Designing a nanobody against ribosomal protein eL30

How can one binder satisfy both an oily patch and the charged groups beside it? Burying nonpolar surface rewards a close fit, while charges pulled out of water need new partners. That is the problem at this site on the large ribosomal subunit protein eL30 from a Hadesarchaea archaeon. All structures and outcomes here are computed from models of the interface, and none is measured.

Target sequence: MDMEKELARAMQTGKVVLGTDRSLKAVKRGEAKLVILASNCPEDVADDFKHYSKISELKVIHLDKNSRELGIICGVPFTVNVLAVIDPGDSAILSAVGSG

Starting nanobody: QVQLQESGGGLVQAGGSLRLSCAASGSTSSISIIGWYRQAPGKLRELVAAIDSGGGTTYADSVKGRFTISRDNAKNTVYLQMNSLKAEDTAVYYCNAYIFLRDGADEYWGQGTQVTVSS

Here is the predicted structure of the unmutated complex.
């Protein structure tokens, strides 16, 4: 399962918000099903999202790709520090990133 | 607040060239990045090239060395010069612009222009 391909599909067929503030809002509203953090995401920002994963069914993935690389994966010409998947659309992104 | 109008698409033989134009109107001074995406039937849309307000450019690996993005600020127009065209370049090409906000970006799209490369 290619997580990067599935993220691109979610971007185009589902609902994904880009950016720290928009992602946190989606998490606080209980709308987010998955959060992906870039490798260079500030630790204090990452810790906020990890806190929500402990108290909810939210999955949080910390990639070894930096924010520029994550932007490329998302198919945008700008850096992405944090993103939240609200609706996977036609993608298998939620299965691809599964956790035990 | 931003309107984008593409032109210059059409049918071209492999190895040929085309120049796409994207004329921007409205709040054009607010545009942070403008560029081109393309989508072939049955495939996901992909970024082709982009140019930011400082002149920095980004290109997909598949087009590097063959395509050149440029802008004419006086005309509020962005160009995509496509050389050495291949059958796999066949797609609808969309002009796209982003206006960066504090917590995200507003996104604007043109209507698309068909590029067809025959062999």
């Amino acid at each position: 399962m290619d997580m990067e391909k599935e993220l691109a599909r979610a971007m185009q067929t589902g609902k994904v918000v880009l950016g720290t503030d928009r992602s946190l809002k989606a998490v606080k509203r209980g709308e987010a099903k998955l959060v992906i953090l870039a490798s260079n995401c500030p630790e204090d920002v990452a810790d906020d999202f990890k806190h929500y994963s402990k108290i909810s069914e939210l999955k949080v993935i910390h990639l070894d790709k930096n924010s520029r690389e994550l932007g490329i994966i998302c198919g945008v010409p700008f850096t992405v520090n944090v993103l939240a998947v609200i609706d996977p659309g036609d993608s298998a992104i939620l299965s691809a990133v599964g956790s035990g | 607040q931003v309107q984008l109008q593409e032109s210059g698409g059409g049918l071209v033989q492999a190895g040929g060239s085309l120049r796409l134009s994207c004329a921007a109107s409205g709040s054009t001074s607010s545009i942070s990045i403008i560029g081109w995406y393309r989508q072939a039937p049955g495939k996901l849309r992909e970024l082709v090239a982009a140019i930011d307000s400082g002149g920095g450019t980004t290109y997909a690996d598949s087009v590097k060395g063959r395509f050149t993005i440029s802008r004419d600020n006086a005309k509020n127009t962005v160009y995509l010069q496509m050389n050495s065209l291949k059958a796999e370049d066949t797609a609808v090409y969309y002009c796209n612009a982003y206006i960066f906000l504090r917590d995200g970006a507003d996104e604007y799209w043109g209507q698309g222009t068909q590029v067809t490369v025959s062999s």

Numbering runs sequentially along each chain, without an antibody scheme. The target offers a loop (G75, V76, P77, F78), a strand residue (L18) and helical residues (A8, R9, Q12, D21, R22). The binder's framework meets it through Y37, L44, R45 and L47, joined by I33 in CDR1, A50 in CDR2 and much of CDR3. Edits are always to the binder, and each design is compared with the template, the best design so far.

1. Q: Binder A50 rests against target P77, and binder F100 against target F78. Would ordering A50K+F100V give me a better binder? A: No, a worse one is predicted. The model cannot place it reliably. A charge beside proline and the loss of an aromatic partner for F78 could each be responsible.

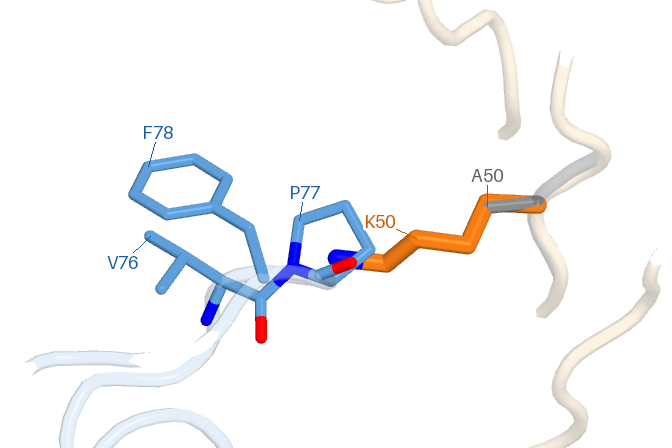
A50K overlaid on the template's pose near target V76, P77 and F78, with the old side chain gray, the new one orange and target residues blue. The close-ups each come from a single predicted structure, whose polar contacts are dashed; the discussion ignores those that don't recur across predictions.

2. Q: Binder I33 lies against target P77, while binder A105 grazes target R22. Does I33R+A105Y favour binding or disfavour it? A: It strongly disfavours predicted binding, and no dependable pose emerges. Arginine may suit the nonpolar patch poorly, or tyrosine may crowd CDR3.

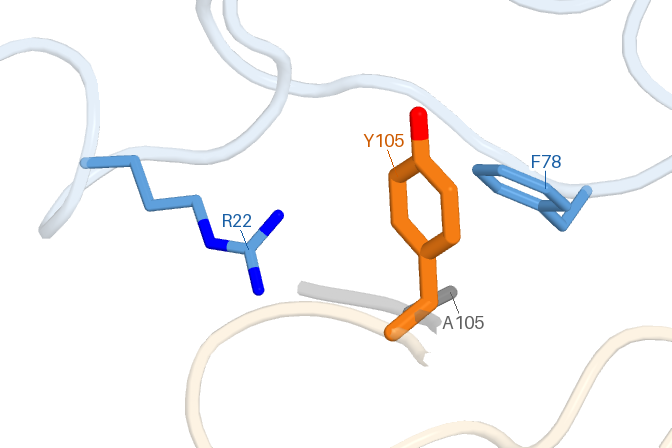
A105Y overlaid on the template's pose near target R22 and F78.

3. Q: Binder Y98 covers target P77 and F78, and binder D103 touches target D21. Is the effect of Y98N+D103A on affinity enhancing, neutral or detrimental? A: Highly detrimental, by prediction, with the pose unresolved. Asparagine probably cannot replace a broad ring against these nonpolar residues, though losing the aspartate may also matter.

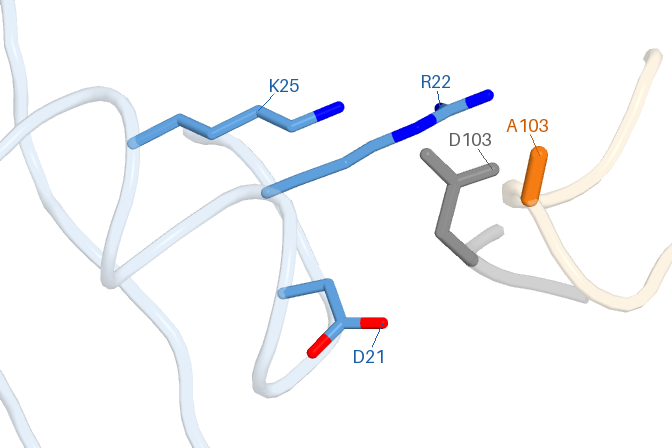
D103A overlaid on the template's pose near target D21, R22 and K25.

4. Q: Binder Y98 sits on target P77 and F78, and binder G104 skims target L18 and R22. Would Y98M+G104I outcompete the template? A: No, it is expected to lose. Its placement is uncertain. Methionine is nonpolar but lacks a flat face, and isoleucine restricts a backbone that glycine leaves flexible, so either could hurt.

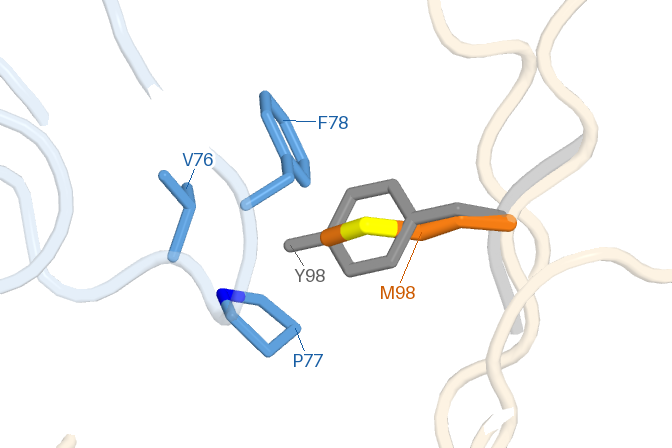
Y98M overlaid on the template's pose near target V76, P77 and F78.

5. Q: Binder Y98 contacts target P77 and F78, whereas binder L101 only brushes target R22. Would ordering Y98G+L101M get me a better binder? A: No, the prediction is a worse one, without a trustworthy pose. Removing the whole tyrosine side chain seems the likelier cause, since the leucine makes so little contact.

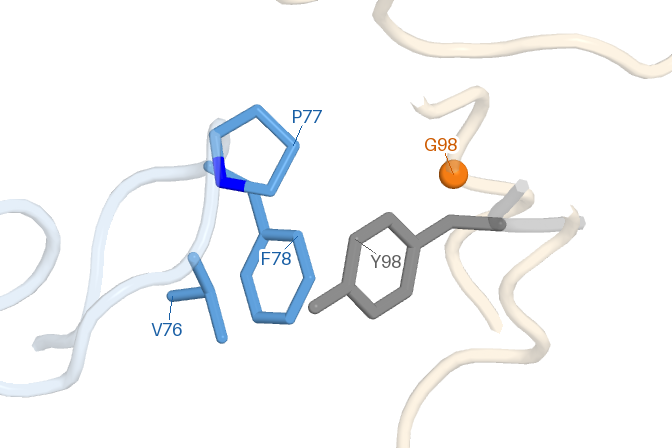
Y98G near target V76, P77 and F78.

6. Q: Binder L101 grazes target R22, and binder D103 lies beside target D21. Does L101I+D103Y favour binding or disfavour it? A: It disfavours binding in the model, which settles on no clear arrangement. A bulky neutral ring may be a poor substitute for an acid near target R22 and K25, although the isoleucine is not cleared of blame.

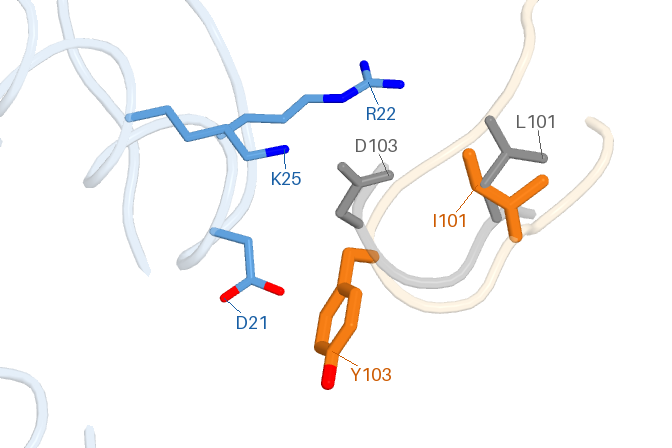
L101I+D103Y overlaid on the template's pose near target D21, R22 and K25.

7. Q: Binder I33 meets target P77, and binder D103 meets target D21. How does I33V+D103K affect affinity: is it enhancing, neutral or detrimental? A: Detrimental, as computed, and the pose is unreliable. Lysine might look like a partner for D21, but it could be repelled by target R22 and K25. Valine also offers P77 less surface.

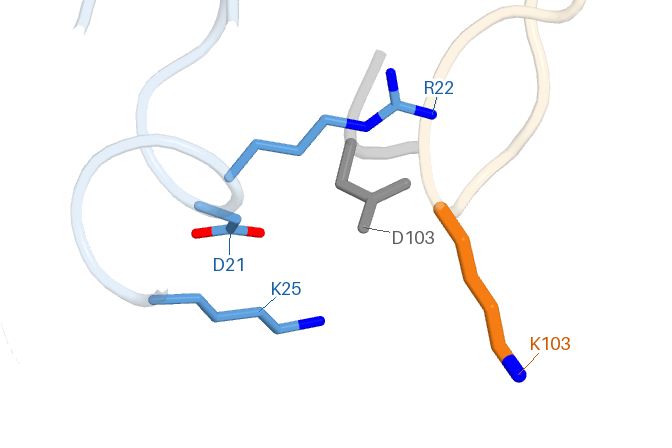
D103K overlaid on the template's pose near target D21, R22 and K25.

8. Q: Binder I33 leans on target P77, and binder G104 lightly touches target L18 and R22. Would I33E+G104N outcompete the template? A: No, it is predicted to lose badly. No convincing complex forms in the model. Burying a carboxylate against proline is probably costly, and the loop may also miss its glycine.

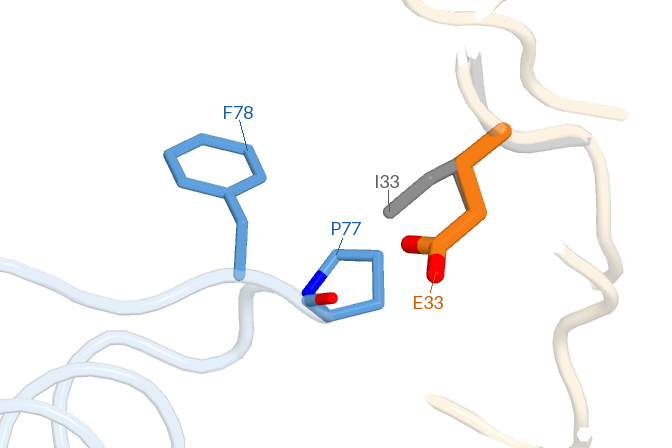
I33E overlaid on the template's pose near target P77 and F78.

9. Q: Binder S32, in CDR1, has no lasting contact with the target, and binder L101 brushes target R22. Would ordering S32D+L101Q give me a better binder? A: Yes, a better one is predicted, and it becomes the template. D32 still makes no consistent contact, and Q101 only grazes R22. Binder D103, however, leaves target D21 and forms a salt bridge with R22. Trading a like-charged neighbour for an opposite charge plausibly helps, but the contacts do not reveal which edit causes the shift.

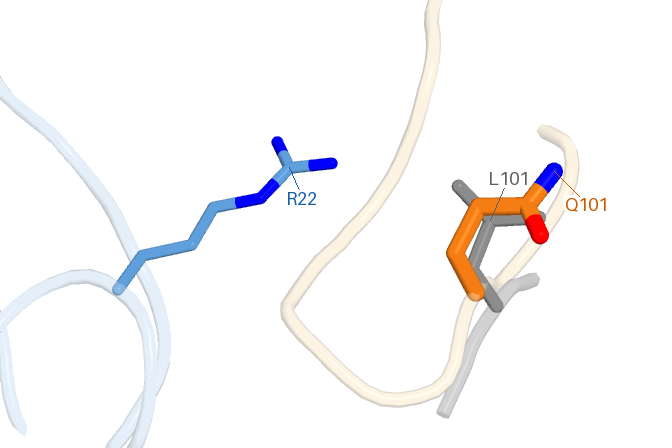
L101Q beside target R22.

10. Q: Binder Y98 covers target P77 and F78, while binder D103 now holds target R22 by a salt bridge, a backbone hydrogen bond and close packing. Does Y98F+D103E favour binding or disfavour it? A: It disfavours predicted binding. F98 keeps P77 and F78 and adds target V76. E103 keeps the hydrogen bond but pairs its charge with target K25, and binder A105 loses its backbone hydrogen bond to R22. A looser hold on R22 may explain the drop, though the missing tyrosine hydroxyl could contribute.

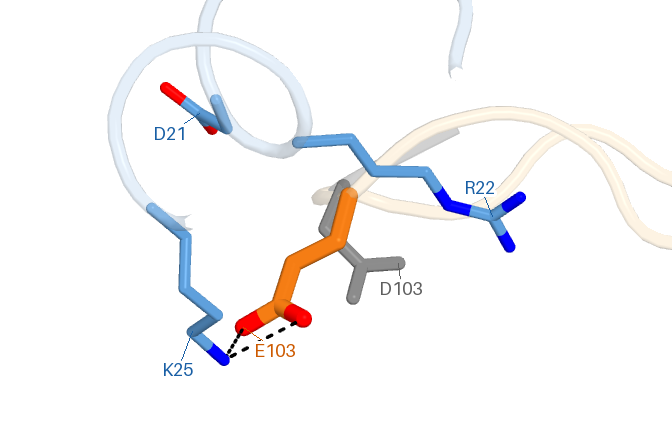
D103E near target D21, R22 and K25.

11. Q: Binder Y98 lies across target P77 and F78, and binder D106 forms a salt bridge with target R22. Classify the effect of Y98V+D106E on affinity: enhancing, neutral or detrimental? A: Severely detrimental in the prediction, with no reliable placement. Valine probably covers too little of the patch, and the longer acid may be misaligned with R22.

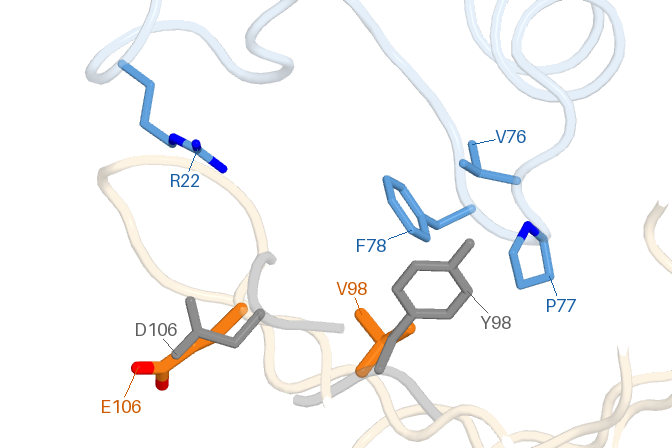
Y98V+D106E near target R22, V76, P77 and F78.

12. Q: Binder D103 is paired with target R22, and binder G104 skims target L18 and R22. Would D103E+G104E outcompete the template? A: No, it is expected to lose. E103 gives up R22 for a hydrogen bond to target T20. E104 lies against R22 and forms a salt bridge with target K25, but also approaches the negative D21. Repulsion and the lost R22 pairing may outweigh the gains.

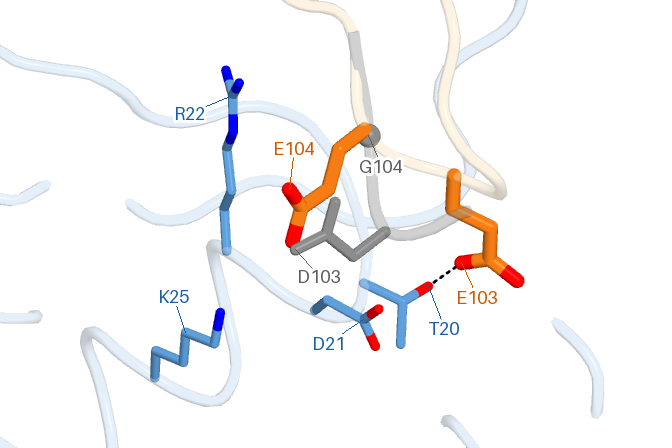
D103E+G104E near target T20, D21, R22 and K25, with the old binder overlaid on the new pose.

13. Q: Binder D103 grips target R22, while binder A105 touches target F78 and makes a backbone hydrogen bond to R22. Would ordering D103E+A105P give me a better binder? A: Yes, the model predicts a better one, and it becomes the template. E103 has no salt bridge but lies against R22, with a hydrogen bond between their backbones. P105 keeps the alanine's contacts and also reaches target L18. Proline may add nonpolar surface and stiffen the loop. It is the likelier contributor, since D103E appears in two losing designs, but it is not tested alone.

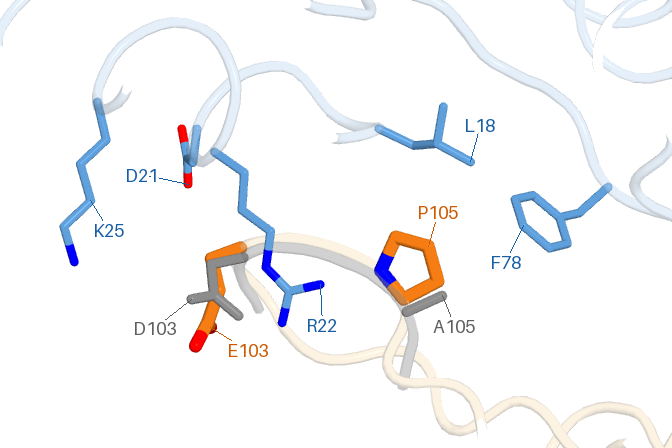
D103E+A105P near target L18, D21, R22, K25 and F78.

14. Q: Binder G104 grazes target L18 and R22, and binder D106 makes a salt bridge with R22. Does G104E+D106N favour binding or disfavour it? A: It disfavours binding, as modelled. N106 hardly reaches R22, and E104 takes over the salt bridge while again sitting near target D21. Binder E103 loses its backbone bond to R22, and binder P105 loses L18. Moving the charge seems to disturb the loop's fit.

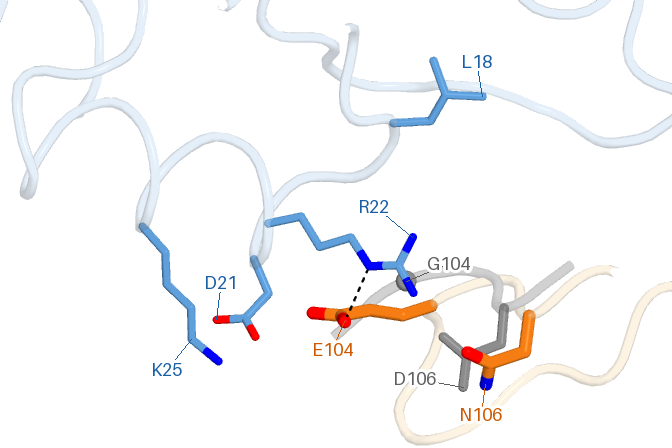
G104E+D106N near target L18, D21, R22 and K25.

15. Q: Binder Y98 rests on target P77 and F78, while binder P105 touches target L18 and F78 and hydrogen-bonds through the backbone to R22. Is Y98L+P105S enhancing, neutral or detrimental for affinity? A: Strongly detrimental, by prediction, and the pose is undetermined. Both edits remove a ring that meets F78, which may leave the patch poorly covered and the loop more mobile.

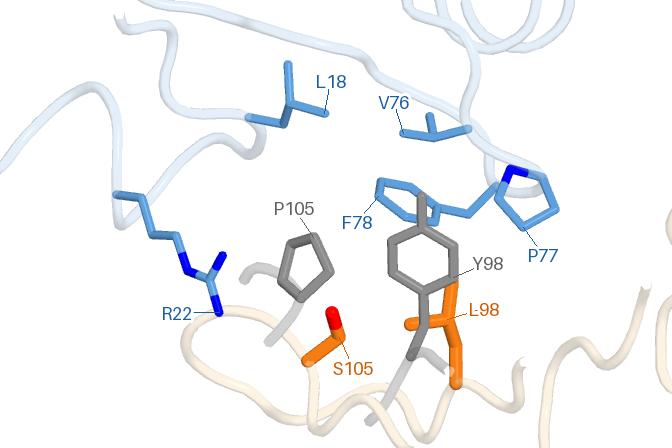
Y98L+P105S near target L18, R22, V76, P77 and F78.

16. Q: Binder R102, initially salt-bridged to target D21, now only brushes it, and binder G104 skims target L18 and R22. Would R102K+G104A outcompete the template? A: No, it is predicted to lose by a wide margin. K102 has no persistent contact, and A104 presses against R22. Binder E103 loses its backbone bond to R22, and the distant framework L44 loses target A8 and R9. Even a methyl group at 104 may shift the whole binder, although the lysine could share the blame.

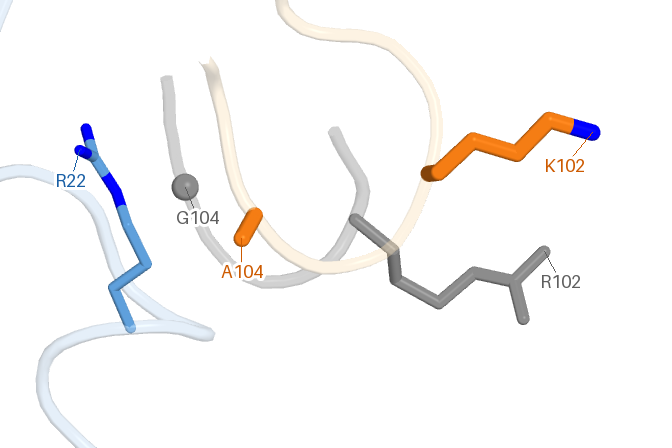
R102K+G104A near target R22, with the old binder overlaid on the new pose.

17. Q: Binder I99 has no regular contact with the target, and binder E103 lies against target R22, bonded backbone to backbone. Would ordering I99V+E103D give me a better binder? A: Yes, a better one is predicted, and it is kept. V99 also stays off the interface. D103 gives up the bond between backbones but remains against R22 and restores the salt bridge. The shorter acid seems to place its charge better, though an indirect effect of valine is possible.

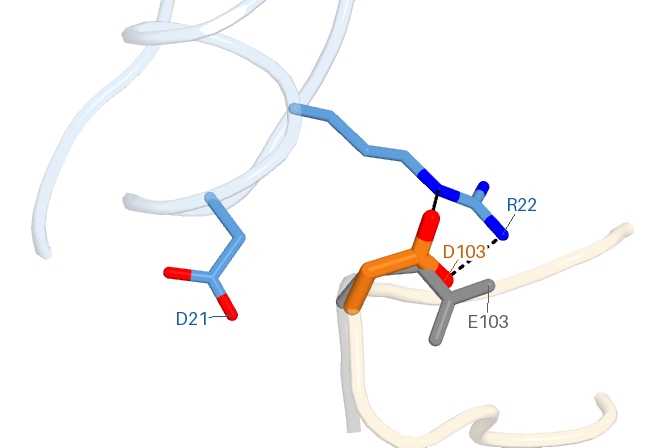
E103D near target D21 and R22.

The best design overall is this last one, carrying S32D+I99V+L101Q+A105P, with position 103 back at aspartate. It is predicted to bind far better than the starting nanobody, although its modelled interface carries only moderate confidence.

Final sequence: QVQLQESGGGLVQAGGSLRLSCAASGSTSSIDIIGWYRQAPGKLRELVAAIDSGGGTTYADSVKGRFTISRDNAKNTVYLQMNSLKAEDTAVYYCNAYVFQRDGPDEYWGQGTQVTVSS

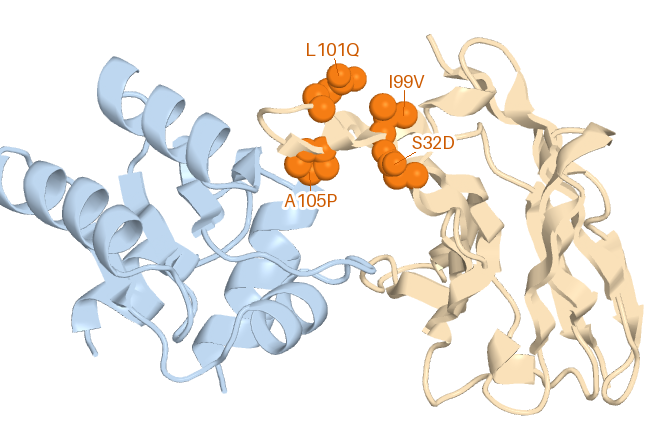
The final complex, with the target pale blue, the binder pale orange and side chains that differ from the start as orange spheres.

What does this target want? The predictions favour nonpolar cover for target P77 and F78, supplied by binder I33, L47, A50, Y98 and F100. Every design that replaces Y98 or I33, or adds a charge at 50, fares worse, though always alongside a second edit. The framework contacts are never edited: binder Y37 hydrogen-bonds to the backbone of target G75, L44 rests on target A8, R9 and Q12, and the R45 backbone bonds to Q12.

At target R22, the predictions favour short acids at binder 103 and 106 for salt bridges, with glycine at 104 and proline at 105 making backbone hydrogen bonds. The proline also covers target L18 and F78. They argue against losing the tyrosine at 98, putting charges beside P77, crowding an acid against target D21, or adding a side chain at 104.